# Nanobody design review: PqqA binding protein

The target is the PqqA binding protein from Alphaproteobacteria.

Target sequence: MTAETTQDLAAQDLATIVPALPRGVRLRFDEARQQWFLLGPERVFEPDETAIEILQRIDGTRSVEAIAEDLATRFEADRDEIAADVMAFLRGLANQRMIDL

Starting nanobody, numbered sequentially along the chain: QVQLVESGGGMVQPGGSLRLSCAASGFTFSSKAMAWVRRAPGKGPEWVSTILPGGSYTYYADSVKGRFTISRDNAKNTLYLQMNSLKPEDTALYYCARPRRIFTPRDLSNFDYWGQGTQVTVSS

Predicted structure:
């Protein structure tokens, strides 16, 4: 995808962006620690409670728009603000190769 | 302009209770997560609690869990912290703060607006 502007593409792409866990990356619950980890080949990320909500909705089939709609309903929050937060979180993980966008 | 104004601090003996309030203006309060952060003497800031926009999802630092309750009244644009069973270690300047992002409730670098703080002093 060639970028015309970063913000315009992000806003237009939410319905078409389908996040997925890359090969070798998995979300695991550690029973001994009672704690979630996102485990990758070179990194471990320890998500907080709200990051887990996003990560648990990443199934390789739902778009960012669909994930944001679900979370906005659940948290009784503005969908556009949720969508921006979800994209910012996912871009941070993508920069670390922990998510495929 | 975003404005956060805390009140309700004071001096209290160990085991006592206080209720902090934060009046918010300059933004759509009901659409934002809100948090309390405290700074004890000689220490850096410590996240205390976060509440999500609907008010049903709350998170607490381990040091206050079971003793403090965060709540919000979206009709009055007000955030609250009920503090029970207060200990000397709870002595701090308490700030009302607004996270930039809902999904990093503990990440202090993600808090873009802070109030002036209200002092809580717990001593015998």
């Amino acid at each position: 995808m060639t970028a015309e502007t970063t913000q315009d593409l992000a806003a237009q792409d939410l319905a078409t962006i389908v996040p997925a866990l890359p090969r070798g990356v998995r979300l695991r619950f550690d029973e001994a620690r009672q704690q979630w980890f996102l485990l990758g080949p070179e990194r471990v990320f320890e998500p907080d409670e709200t990051a887990i909500e996003i990560l648990q909705r990443i199934d390789g089939t739902r778009s960012v728009e669909a994930i944001a709609e679900d979370l906005a309903t659940r948290f009784e929050a503005d969908r556009d603000e949720i969508a921006a937060d979800v994209m910012a979180f996912l871009r941070g993980l993508a920069n670390q190769r922990m998510i495929d966008l | 302009q975003v404005q956060l104004v805390e009140s309700g601090g004071g001096m209290v003996q160990p085991g006592g209770s206080l209720r902090l309030s934060c009046a918010a203006s300059g933004f759509t309060f009901s659409s934002k997560a809100m948090a309390w952060v405290r700074r004890a003497p000689g220490k850096g800031p410590e996240w205390v609690s976060t509440i999500l926009p609907g008010g049903s999802y709350t998170y607490y630092a381990d040091s206050v869990k079971g003793r403090f309750t965060i709540s919000r009244d979206n009709a009055k644009n007000t955030l609250y912290l009920q503090m029970n069973s207060l200990k000397p270690e709870d002595t701090a300047l308490y700030y009302c703060a607004r996270p930039r992002r809902i999904f990093t409730p503990r990440d202090l670098s993600n808090f873009d607006y802070w109030g002036q703080g209200t002092q809580v002093t717990v001593s015998s």

All structures and changes in binding described here are computed predictions, with no measurement to confirm them.

## CDR2 and the CDR3 backbone

Round 1 makes the edit Leu52Trp in the binder's CDR2, and it ranks far worse than the starting design. Leu52 rests against target Thr50 and Phe75, whereas the tryptophan variant cannot be placed reliably. Its ring system is probably too large for the space. The starting design remains the template, the best so far and the base for the next edit.

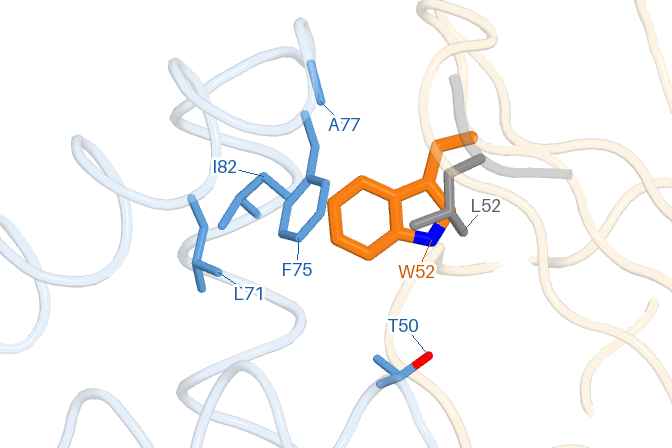
Leu52Trp near target Thr50, Leu71 and Phe75, with the old side chain gray, the new one orange and target residues blue. Each close-up shows one of several predicted models, with close polar atoms joined by dashes; the text goes by what most predictions agree on, which may be fewer bonds.

Round 2 pairs Thr104Ser with Pro105Val in CDR3, and the modelled interaction gets stronger. Thr104 only grazes the target, while Ser104 makes a backbone hydrogen bond to target Thr50, as binder Phe103 loses its own. Val105 keeps proline's contact with Thr50 and trades packing against target Asp48 for a backbone hydrogen bond. Proline has no amide hydrogen to donate, which may explain the gain, though neither edit is tested alone. Both enter the template.

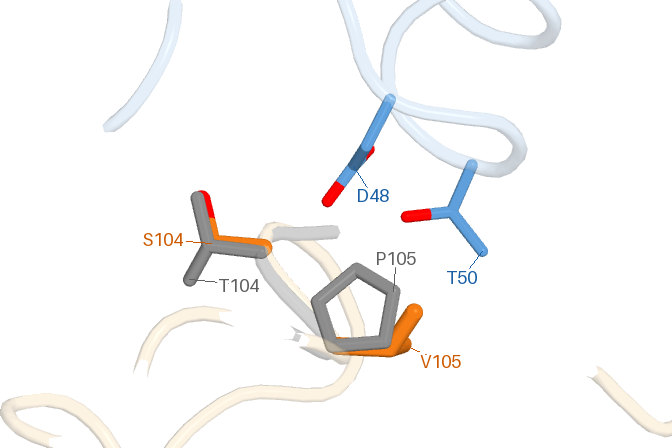
Thr104Ser and Pro105Val beside target Asp48 and Thr50.

Round 3, Tyr57Gly in CDR2, ranks about the same. The tyrosine lies against target Arg74 and Phe75, glycine makes no lasting contact, and binder Phe103 also loses target Val86. The tyrosine ring seems to contribute little overall, but the edit is not kept.

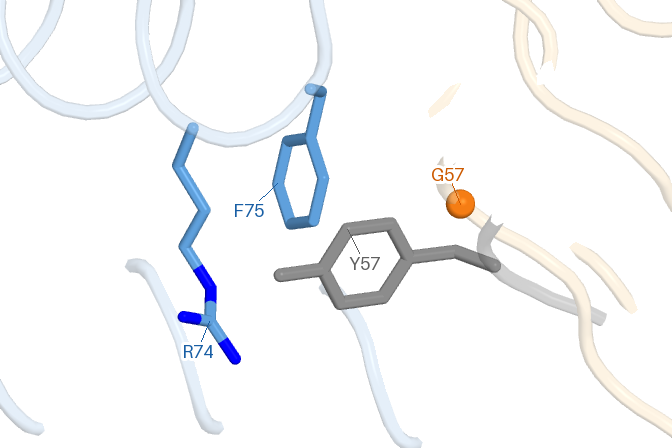
Tyr57Gly beside target Arg74 and Phe75.

With Gly54Phe in CDR2 and Arg106Glu in CDR3, round 4 ranks far worse. In the template, Gly54 skims target Phe75 and Glu76, while Arg106 touches target Asp48 and forms a salt bridge with Glu49. The variant has no dependable placement and is dropped. Crowding by the new ring or repulsion between acids could each be responsible.

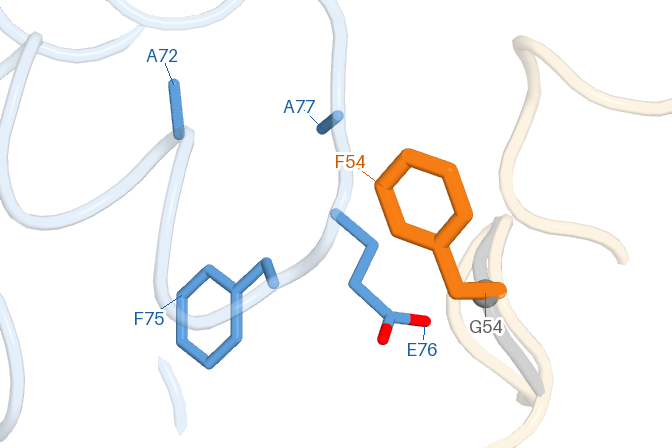
Gly54Phe laid onto the template's pose, near target Phe75, Glu76 and Ala77.

## CDR3 against the target's loop and helices

Round 5 brings Ser56His in CDR2 and Ser104Gln in CDR3, and the design ranks better. Binder position 56 only brushes target Glu76 with either residue. Gln104 keeps the backbone bond to target Thr50, adds one to Asp48, and reaches across Phe45, Pro47, Asp48 and Ala51. It also hydrogen bonds to the target backbone at Glu46 and Asp48. Nearby, binder Arg101 gains target Ala88, and binder Phe103 exchanges target Ile82 for Ala51.

Glutamine's long, neutral side chain ends in an amide well suited to exposed loop backbone. That is a plausible source of the gain, although the edits are not separated. Both are carried forward.

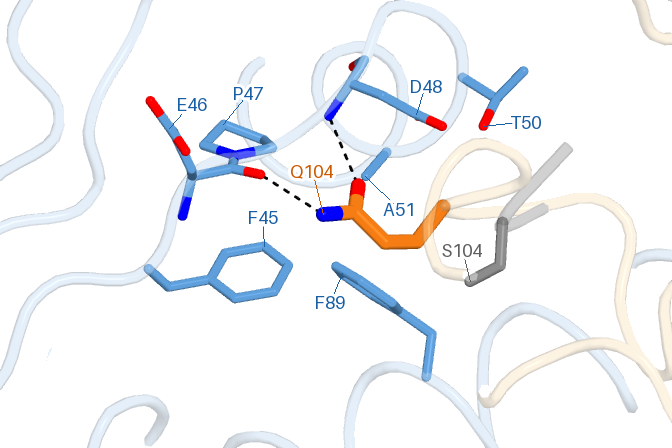
Ser104Gln among target Phe45, Glu46, Pro47, Asp48 and Ala51.

In round 6, Phe103Tyr and Gln104Arg make the modelled interaction much weaker. Binder Phe103 sits in a largely hydrophobic pocket formed by target Thr50, Ala51, Ile54, Leu71, Phe75, Asp85, Val86 and Phe89. Of these, tyrosine retains only Asp85 and Phe89, while Arg104 keeps just a backbone bond to target Asp48. The nanobody shifts, and its Arg101 and Arg106 lose contacts too. Either edit could be at fault, and neither is kept.

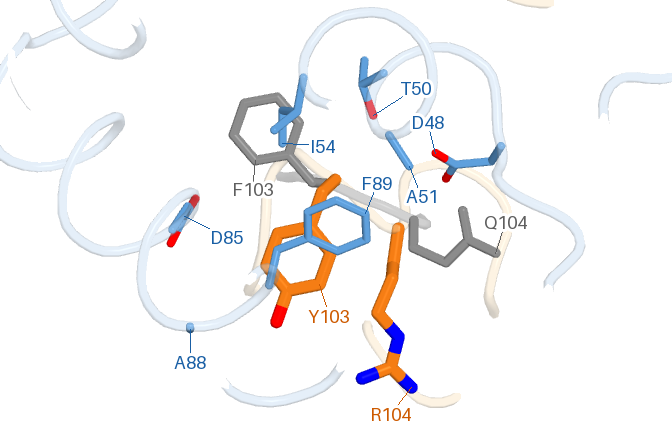
Phe103Tyr and Gln104Arg with target Asp48, Ile54, Asp85 and Phe89.

Round 7 combines Ser31Leu in CDR1 with Phe103Tyr and ranks worse. Binder position 31 stays at the fringe, near target Glu81. Tyr103 touches target Ala51, Asp85 and Phe89 but loses the rest of the pocket, and binder Gln104 lets go of target Glu46 and Pro47. New packing by binder Leu52 and Ile102 does not appear to compensate. The cost of burying a hydroxyl may keep the ring from seating fully. The template stands.

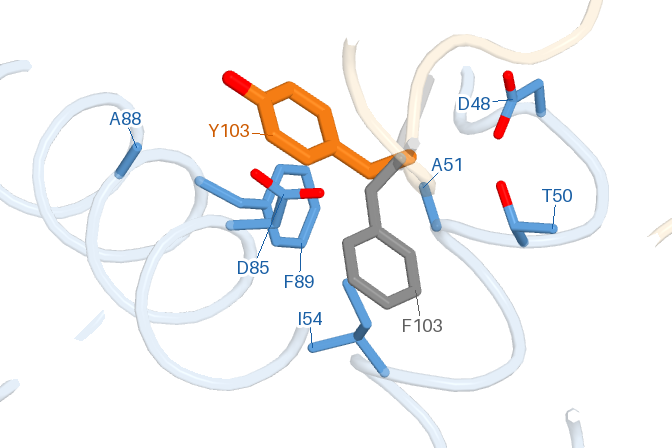
Phe103Tyr with target Ala51, Ile54, Asp85 and Phe89.

Gln104Met and Val105Asn, in round 8, weaken the modelled interaction. Asn105 preserves the backbone bond to target Asp48 but loses valine's contact with Thr50. Methionine hardly meets the target loop that glutamine grips, and binder Phe103 trades target Ala51 for Ile82. Since methionine has similar reach but no amide, lost hydrogen bonding is a likely contributor. The pair is set aside.

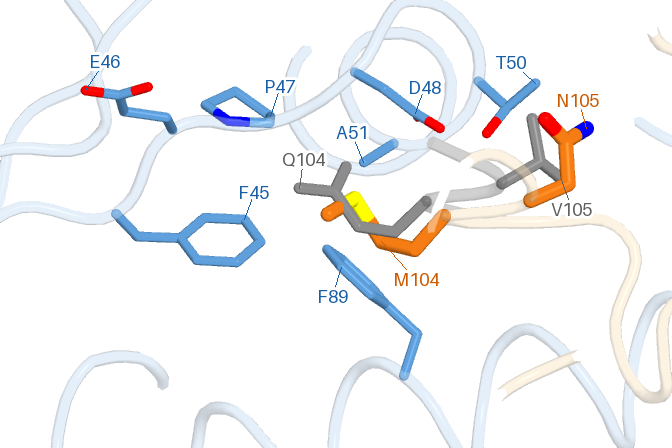
Gln104Met and Val105Asn with target Phe45, Glu46, Pro47, Asp48 and Thr50.

Round 9 joins Phe103Tyr to Val105Tyr, and the result ranks far worse. Tyr103 contacts only target Asp85, Ala88 and Phe89. Tyr105 leans on target Asp48 without valine's backbone bond, and binder Gln104 loses its bonds to the loop backbone. Disturbing pocket and loop together may explain the size of the drop. Neither edit is retained.

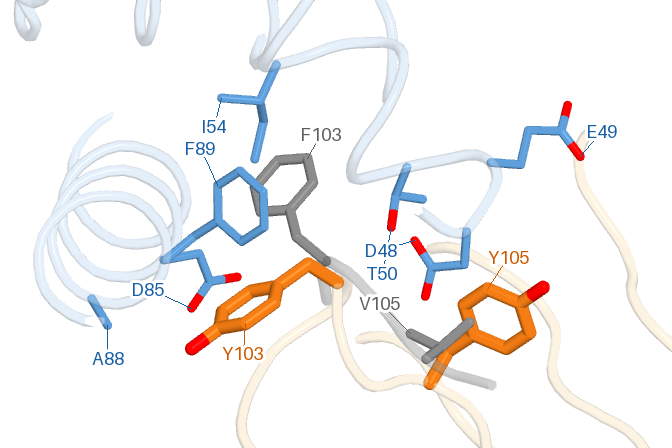
Phe103Tyr and Val105Tyr with target Asp48, Thr50, Asp85 and Phe89.

Round 10 tests Gln104Arg alone, and the modelled interaction gets much weaker. Glutamine's network along the target loop gives way to a complex with no reliable arrangement, so glutamine stays. Despite the acidic target residues nearby, arginine is probably too long, or wrongly shaped, to reproduce the amide's bonds.

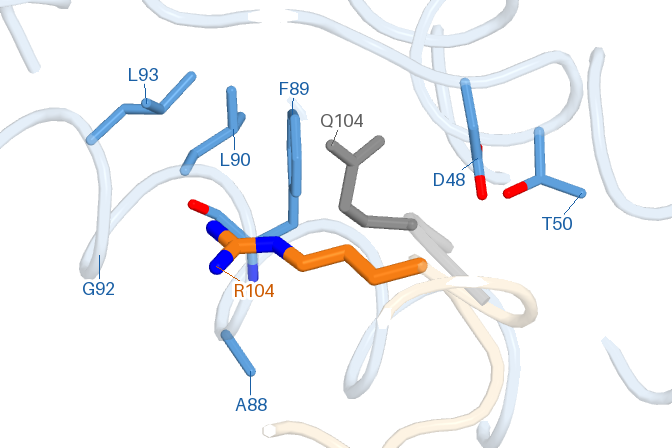
Gln104Arg laid onto the template's pose, near target Asp48, Thr50, Phe89 and Leu93.

Phe103Tyr with Val105Arg, round 11, ranks far worse and is discarded. The template's contacts in the pocket and at target Asp48 have no trustworthy counterpart, because the variant's position is uncertain. The result agrees with a poor fit for tyrosine, but arginine's share is unknown.

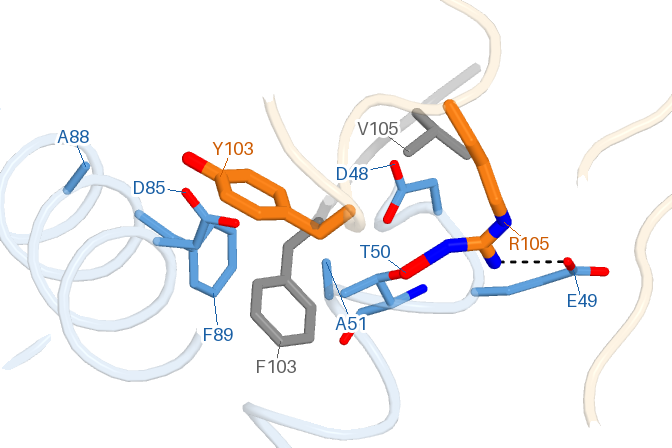
Phe103Tyr and Val105Arg near target Asp48, Glu49, Asp85 and Phe89.

Round 12 introduces Tyr59Leu in CDR2 along with Phe103Lys, and the modelled interaction weakens sharply. The edits remove the ring lying on target Glu49 and Thr50 and the ring filling the pocket, and no convincing complex emerges. Burying lysine's charge is probably costly, though the leucine may also matter. The template is unchanged.

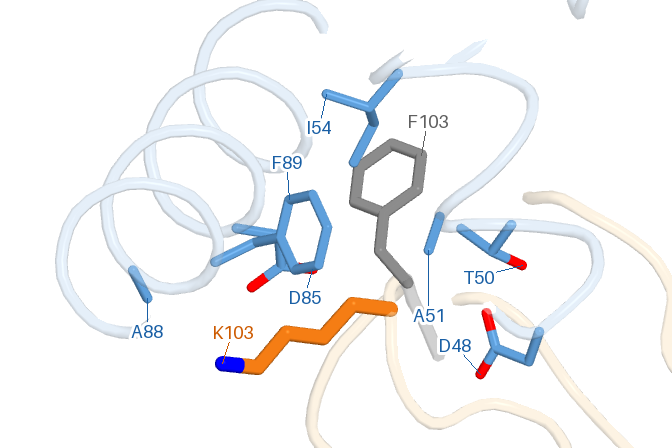
Phe103Lys near target Thr50, Ile54, Asp85 and Phe89.

## The pocket and its charged rim

Round 13, with Tyr57Glu in CDR2 and Arg100Lys in CDR3, ranks better. Tyr57 lies against target Arg74 and bonds to its backbone, whereas Glu57 forms a salt bridge with it and still touches target Phe75. Binder position 100 makes only glancing contact with target Asp85 before and after. The new charge pair is the likelier explanation, though it is not isolated. Both edits join the template.

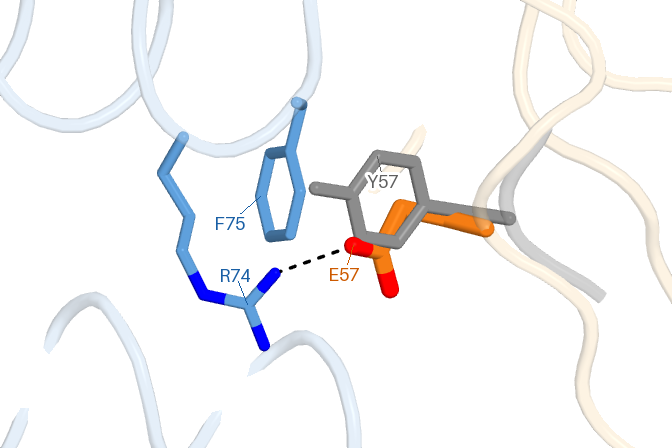
Tyr57Glu beside target Arg74 and Phe75.

In round 14, Ser31Gly and Phe103Val give a design that ranks worse. Binder position 31 remains marginal at target Glu81. Val103 touches target Ala51, Ile54 and Phe89 but gives up Thr50, Leu71, Phe75, Asp85 and Val86, suggesting it is too small to span the pocket. Binder Pro53, Gly54 and Ile102 gain contacts, apparently not enough to compensate, and the edits are dropped.

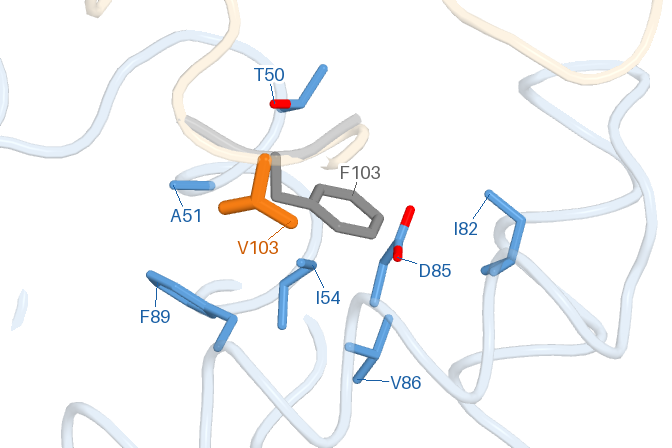
Phe103Val among target Ala51, Ile54, Val86 and Phe89.

Round 15 applies Tyr59Lys and Arg106Asn, leaving the modelled interaction much weaker. Lys59 keeps contact with target Glu49 and Thr50 and adds a salt bridge to Glu49. Asn106 holds on to target Asp48 but loses arginine's bridge to that same Glu49. The bridge thus changes hands, and the contacts do not readily explain so large a drop. The template keeps Tyr59 and Arg106.

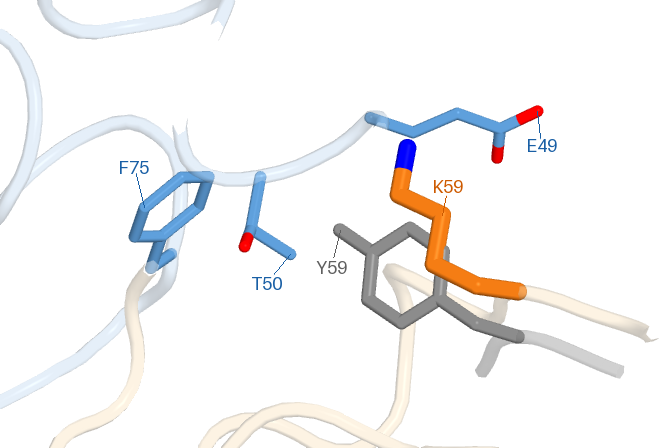
Tyr59Lys with target Glu49, Thr50 and Phe75.

His56Asp in CDR2 and Ile102Val in CDR3 make up round 16, which ranks far worse. In the current template, His56 hydrogen bonds to target Glu76, and Ile102 nestles against target Phe75 and Ile82 while making backbone bonds to Thr50 and Asp85. The variant finds no well-defined position and is not kept. Aspartate may repel Glu76, and the shorter valine may leave a gap.

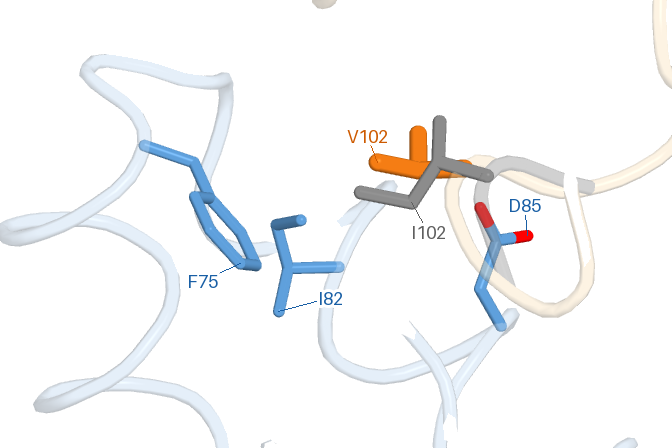
Ile102Val near target Phe75, Ile82 and Asp85.

Round 17 makes the single CDR3 edit Arg101Gly, and the modelled interaction gets stronger. Arginine lies along target Asp85 and Ala88, while glycine scarcely reaches Asp85, but binder Phe103 regains target Phe89. Less bulk or more backbone freedom may let the ring settle into its pocket. The edit is kept.

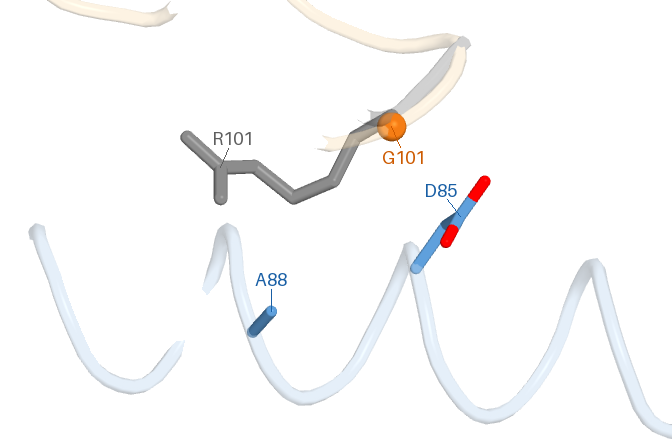
Arg101Gly beside target Asp85 and Ala88.

## The whole interface

The round 17 design is the best overall and ranks far better than the start, with a confidently predicted interface. It carries Ser56His, Tyr57Glu, Arg100Lys, Arg101Gly, Thr104Gln (by way of serine) and Pro105Val.

Final sequence: QVQLVESGGGMVQPGGSLRLSCAASGFTFSSKAMAWVRRAPGKGPEWVSTILPGGHETYYADSVKGRFTISRDNAKNTLYLQMNSLKPEDTALYYCARPKGIFQVRDLSNFDYWGQGTQVTVSS

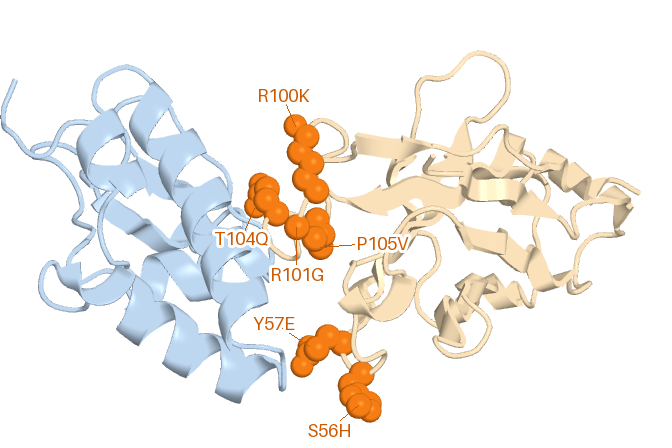
The final complex, with the target pale blue, the binder pale orange and side chains that differ from the start as orange spheres.

The predictions favor an interface carried by binder positions 102 to 106. Phe103 fills the hydrophobic pocket, with Ile102 alongside on target Phe75 and Ile82. Gln104 offers a neutral amide to the target backbone at Glu46 and Asp48, Val105 supplies a backbone bond to target Asp48, and Arg106 pairs with target Glu49. Just before this stretch, glycine is preferred to arginine at 101. In CDR2, the favored design has a medium-sized hydrophobic residue at 52, an acid at 57 facing target Arg74, and tyrosine at 59.

The clearest things to avoid in the binder are tryptophan at 52 and arginine at 104, each tested alone. Every design with tyrosine, lysine or valine at 103 also ranks worse, though always with a second edit. On paired evidence only, the predictions further caution against bulk at 54, acids at 56 or 106, a shorter side chain at 102, methionine at 104, and moving the positive charge from 106 to 59.